Q: What surface does this nanobody cover on its target, a Fis family transcriptional regulator from Glaciecola?

Target: MNKTVKKLESNLVRALTVACEQAKLEVSGFEWLTHTAEYSNFPKSLLIRCIFDDDASLHKAKDSAHDLTIIRCIHKALLNAGILLQNPKKHVLFDTEQACEREHEGNWKKRIQTRH

Starting nanobody: QVQLVETGGGLVQPGGSLRLSCTASGFTVSEHFMRWVRQAPGKGLEWLSGISSNGGSTTYADSVKGRFTISRDNAKNTLYLQMNSLQPDDTAVYFCAAKQKILGAVSSDEAGRAYWGQGTQVTVSS

Predicted structure:
Amino acid sequence: MNKTVKKLESNLVRALTVACEQAKLEVSGFEWLTHTAEYSNFPKSLLIRCIFDDDASLHKAKDSAHDLTIIRCIHKALLNAGILLQNPKKHVLFDTEQACEREHEGNWKKRIQTRH
Amino acid sequence: QVQLVETGGGLVQPGGSLRLSCTASGFTVSEHFMRWVRQAPGKGLEWLSGISSNGGSTTYADSVKGRFTISRDNAKNTLYLQMNSLQPDDTAVYFCAAKQKILGAVSSDEAGRAYWGQGTQVTVSS
Repeated sequence: MNKTVKKLESNLVRALTVACEQAKLEVSGFEWLTHTAEYSNFPKSLLIRCIFDDDASLHKAKDSAHDLTIIRCIHKALLNAGILLQNPKKHVLFDTEQACEREHEGNWKKRIQTRH
Repeated sequence: QVQLVETGGGLVQPGGSLRLSCTASGFTVSEHFMRWVRQAPGKGLEWLSGISSNGGSTTYADSVKGRFTISRDNAKNTLYLQMNSLQPDDTAVYFCAAKQKILGAVSSDEAGRAYWGQGTQVTVSS
């Protein structure tokens, strides 16, 4: 990883950590997030996976529009870090620990690689 | 120091029941997704069951669904596995695992880290 990409990833991880910590205070059942990116096509290729404990808590968050709260936290933190997303919703996916247990026996590396 | 300790294993006859316990020290289980896994002699690890941090959602492998029940008592910092209708092919070392608490954003390589117990032997034999 060249020095420019390493700096961009450090900046991205720092911003996403801020967003994650704020969103955990506001959204019950939200636990953590991870990202993938192709830095030759950044930020368009950025994909952020927001992970809830179980399907019920994710469903409840969507019913109360708290999924949008998470997206706003991410958008604000990325913007403050100089990363502009044209349509933040297109960059955010939701998933659960429960679904990963059910479908991939808890193996997130496999799930992220195989899930679109 | 973080530690998970399984207890309650032993020798049981076919059709019998056992209740396994897994007690945590050095962390509180209430913040962790928890699971049971087993390893039969000469075999790889087999995932059995998982339970959400608040206990509201459970998942089971088909091989144990209807016979095994995962539960947790967060006040006692303990995970349980009730095993009924045991058969000889349930003979294995049973491990509990707690998904490591993730603070903030992590890479996909860091997702799925867990604390593991040392395991407890369950033997089903006449």

A: It covers a strand around target W32, neighboring helices, and acidic patches at target D53/D54 and E97/E101. All structures and binding effects here are computed rather than measured, and may be mistaken.

Q: With the starting nanobody as the reference, is changing its D to W at position 109 likely to hurt the interaction?

A: Yes, it is predicted to hurt. Binder D109, in CDR3, forms a salt bridge with target K109, which tryptophan cannot do. That may be the cost, but the variant has no reliable pose to confirm it.

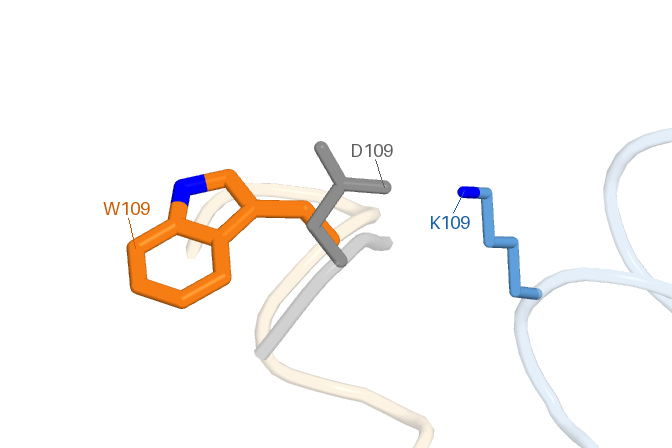
D to W at position 109 beside target K109, with the old side chain gray, the new one orange and the target's residues blue. Here and below, any dashes link polar atoms that lie close in one sampled model; the text counts only contacts that most of the models share.

Q: Does K to R at position 99, with D to F at position 109, reduce affinity?

A: Yes, predicted affinity drops. In the reference, CDR3's K99 rests against target W32 and pairs its charge with target E97. Arginine keeps that charge in a different shape, while phenylalanine removes the charge at 109. The variant cannot be placed confidently, and neither change can be blamed alone.

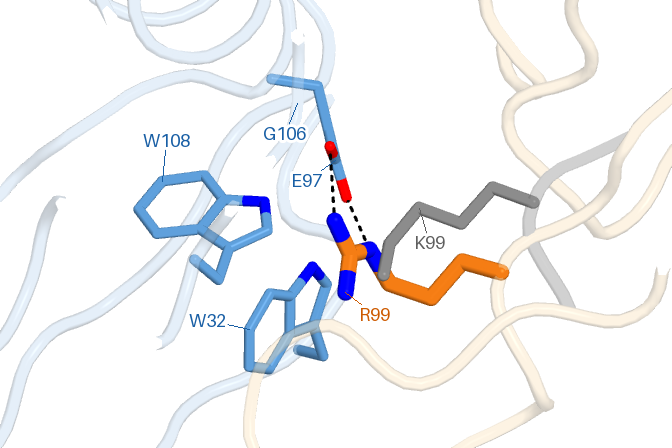
K to R at position 99, with target W32, E97, G106 and W108.

Q: Would L to Q at position 103 strengthen the grip?

A: No, modelled binding stays roughly where it is. This CDR3 leucine only grazes target K24, and glutamine only grazes target E21, so little seems lost or gained.

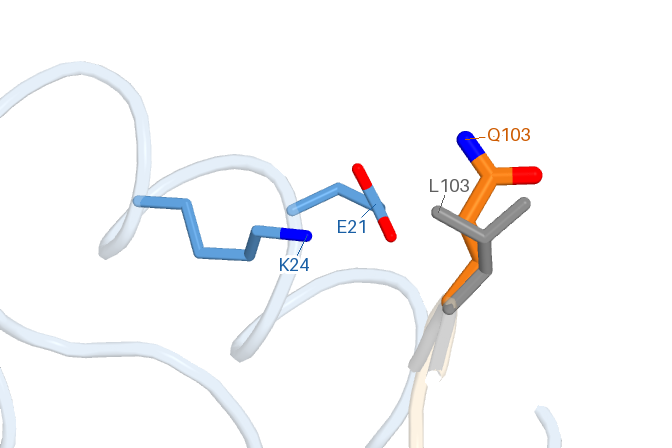
L to Q at position 103, with target E21 and K24.

Q: Compared with the reference, does I to L at position 102 improve binding?

A: No, predicted binding is on a par. Both isomers lie against target W32 from CDR3, apparently offering similar hydrophobic cover. Binder D109 adds packing against target K109, without evident benefit.

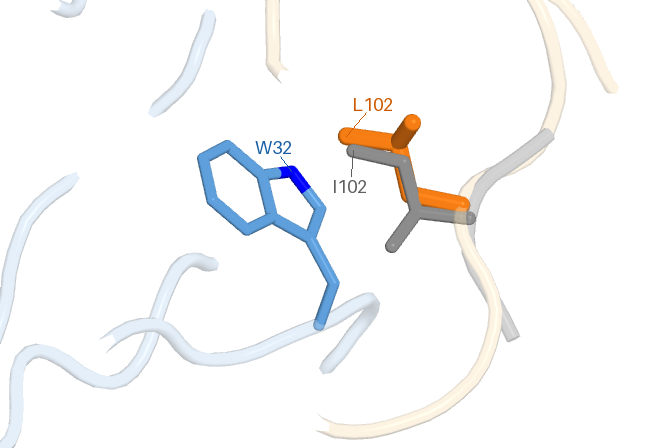
I to L at position 102, with target W32.

Q: Should I prioritize S to T at position 107 together with G to N at position 112?

A: Yes, computed binding rises, and this variant becomes the reference. Both changes are in CDR3. Threonine, like serine, just brushes target T34. Where glycine hardly reaches target G106 and W108, asparagine packs against target N107 and W108, hydrogen bonding to the former and to the latter's backbone. Binder S108 also gains contact with target K109. The contacts point toward asparagine, but no variant separates the two changes.

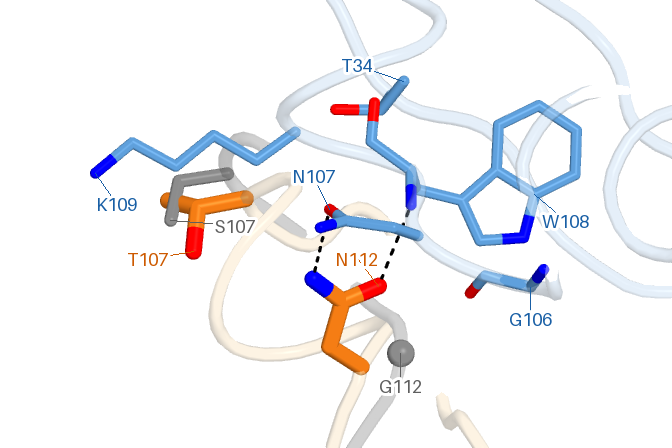
G to N at position 112 and S to T at position 107, with target T34, N107 and W108.

Q: Is N to D at position 112 likely to hurt?

A: No, the predicted interaction stays about the same, so asparagine remains. Aspartate keeps the packing and loses the hydrogen bond to target N107, but bonds to the backbones of both target W108 and K109, plausibly an even trade.

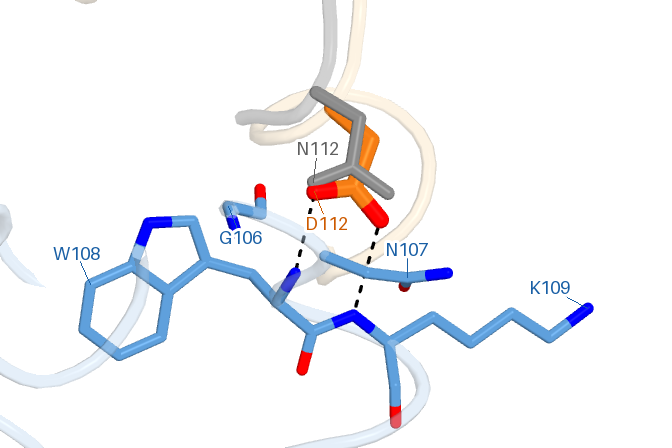
N to D at position 112, with target N107, W108 and K109.

Q: Does S to K at position 57, with N to R at position 112, reduce affinity?

A: Yes, predicted affinity falls sharply. CDR2's S57 hydrogen bonds to target D54, and binder N112 to target N107 and W108. Long, charged replacements may not fit these close polar contacts, though no dependable pose shows which matters.

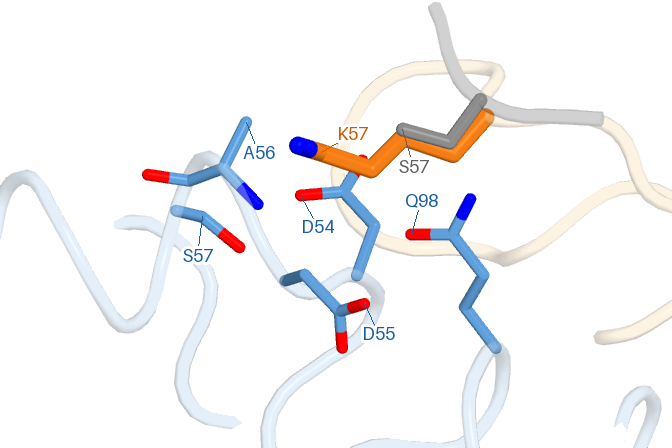
S to K at position 57, laid onto the reference's pose, with target D54, D55 and Q98.

Q: Would I to P at position 102 strengthen the grip?

A: No, binding is expected to stay much the same. Proline still meets target W32, and binder S57 gains a hydrogen bond to target Q98. Position 102 seems to accept several nonpolar shapes, and the reference keeps isoleucine.

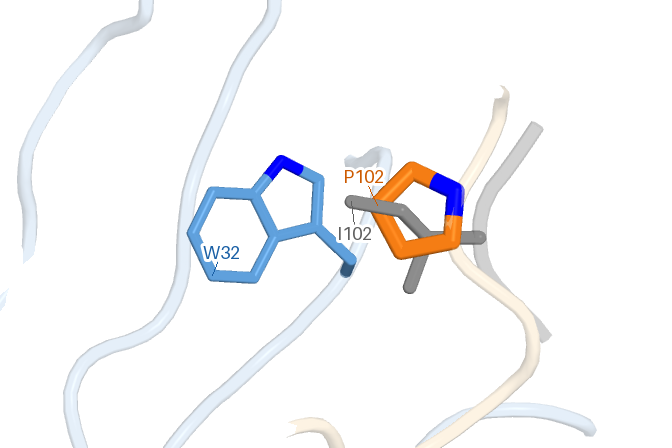
I to P at position 102, with target W32.

Q: Against the reference, does G to V at position 104 improve binding?

A: Yes, predicted binding improves greatly, making this the new reference. The CDR3 glycine skims target T17, C20 and L33, whereas valine nestles against target L16, T17 and L33, probably burying hydrophobic surface. The loop also seems to resettle: binder L103 now packs against target C20, E21 and K24, while binder A105 leaves target L16 and binder V106 loses its contacts with target W32 and T34.

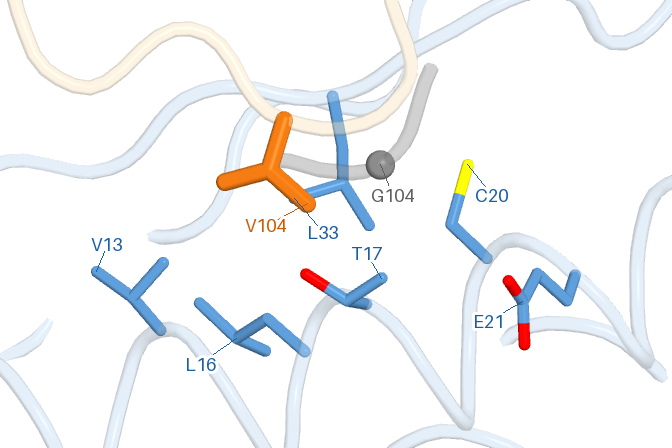
G to V at position 104, with target L16, T17, C20 and L33.

Q: Should I prioritize A to I at position 111?

A: No, modelled binding falls steeply. Either CDR3 residue sits against target W32 and W108, but with isoleucine, binder N112 loses its packing against target N107 and W108. The extra bulk may push that neighbor away.

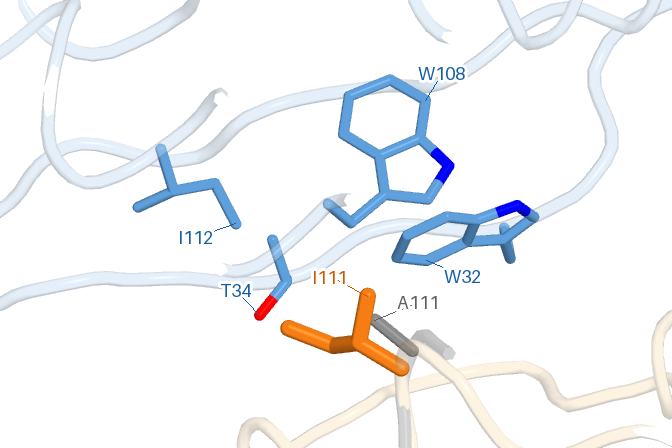
A to I at position 111, with target W32, T34, W108 and I112.

Q: Is G to H at position 50, with V to N at position 104, likely to hurt?

A: Yes, it is predicted to hurt badly. CDR2's G50 lies at the edge of target E101, where histidine may lack room, and asparagine brings a polar amide to valine's largely hydrophobic site. With no trustworthy pose, either or both could be responsible.

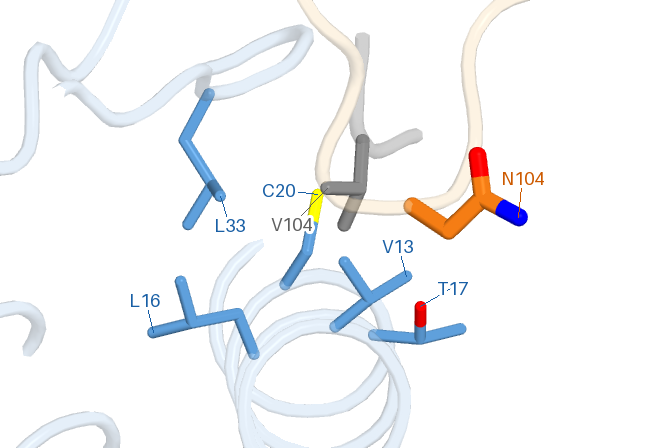
V to N at position 104, with target L16, T17 and L33.

Q: Does S to D at position 52 reduce affinity?

A: Yes, it reduces computed affinity. This CDR2 serine rests on target D54, so aspartate puts two negative charges close together. Repulsion probably explains why binder S53 loses its backbone hydrogen bond to target D53, binder S57 its bond to target D54, and binder F33 its contact with target Q98.

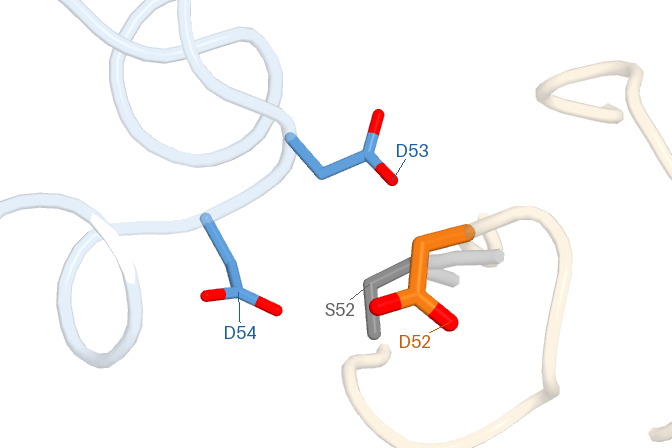
S to D at position 52, with target D53 and D54.

Q: Would N to R at position 54 strengthen the grip?

A: Yes, it strengthens predicted binding and joins the reference. The contacts do not explain why: this CDR2 asparagine scarcely touches target D53 and D54, arginine only brushes D53, and binder N112 loses packing against target W108. Longer-range attraction to the acidic loop is one possibility.

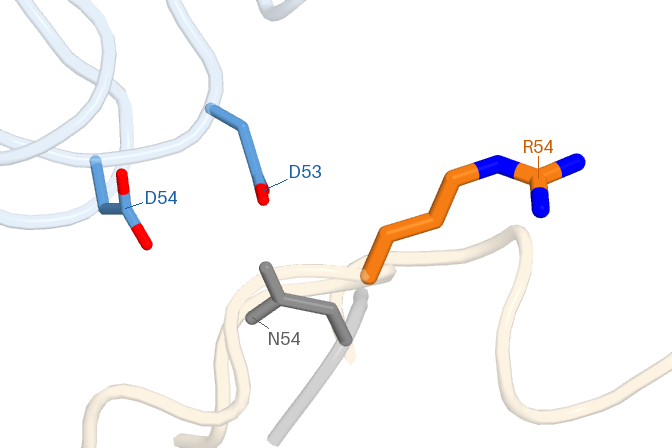
N to R at position 54, with target D53 and D54.

Q: Does V to T at position 106 improve on the reference?

A: No, expected binding is comparable, so valine stays. Similar in shape, threonine preserves this CDR3 position's contact with target V13. It also reaches target H35, and binder N112 regains packing against target W108, to no clear advantage.

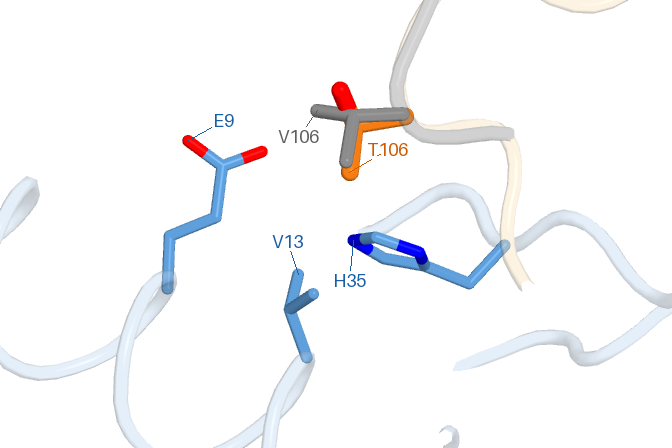
V to T at position 106, with target E9, V13 and H35.

Q: Should I prioritize A to R at position 105 with N to M at position 112?

A: No, predicted binding falls a long way. In CDR3, arginine retains alanine's packing against target W32 and its backbone hydrogen bonds to target L33 and T34. Methionine touches target N107 but forfeits asparagine's hydrogen bonds. That loss is a plausible cause, although arginine may contribute.

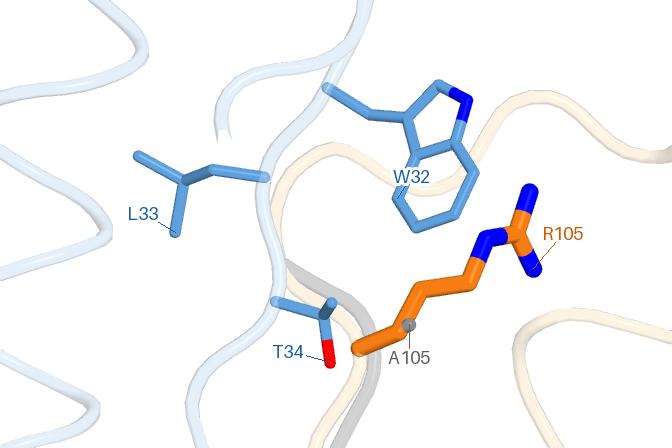
A to R at position 105, with target W32, L33 and T34.

Q: Which design ranks best overall?

A: The one carrying N to R at position 54, G to V at position 104, S to T at position 107 and G to N at position 112. It is predicted to bind far better than the start, with a confidently modelled interface.

Its sequence: QVQLVETGGGLVQPGGSLRLSCTASGFTVSEHFMRWVRQAPGKGLEWLSGISSRGGSTTYADSVKGRFTISRDNAKNTLYLQMNSLQPDDTAVYFCAAKQKILVAVTSDEANRAYWGQGTQVTVSS

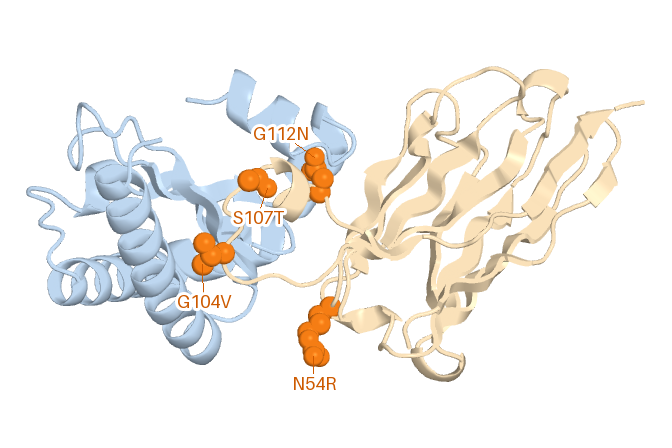
The final complex, with the target pale blue, the binder pale orange and side chains that differ from the start as orange spheres.

Q: What does this target want from a binder?

A: The predictions favor nonpolar CDR3 side chains: valine at 104 against target L16 and L33, a residue such as isoleucine at 102 against target W32, and a small alanine at 111 against target W32 and W108. Backbone hydrogen bonds from binder 103 and 105 hold the loop along the target strand, and position 112 suits a short hydrogen-bonding residue, asparagine or aspartate.

On the acidic side, the favored design keeps binder R35 and K99 paired with target E101 and E97, with binder F33 and W47 packed nearby. Serines at 52, 53 and 57 bond to target D53 and D54, with arginine at 54 alongside.

The predictions disfavor negative charge at binder 52, added bulk at 111 and an aromatic replacing D109. Less certainly, because those changes come in pairs, they also disfavor a polar residue at 104 and long side chains at 57 or 112.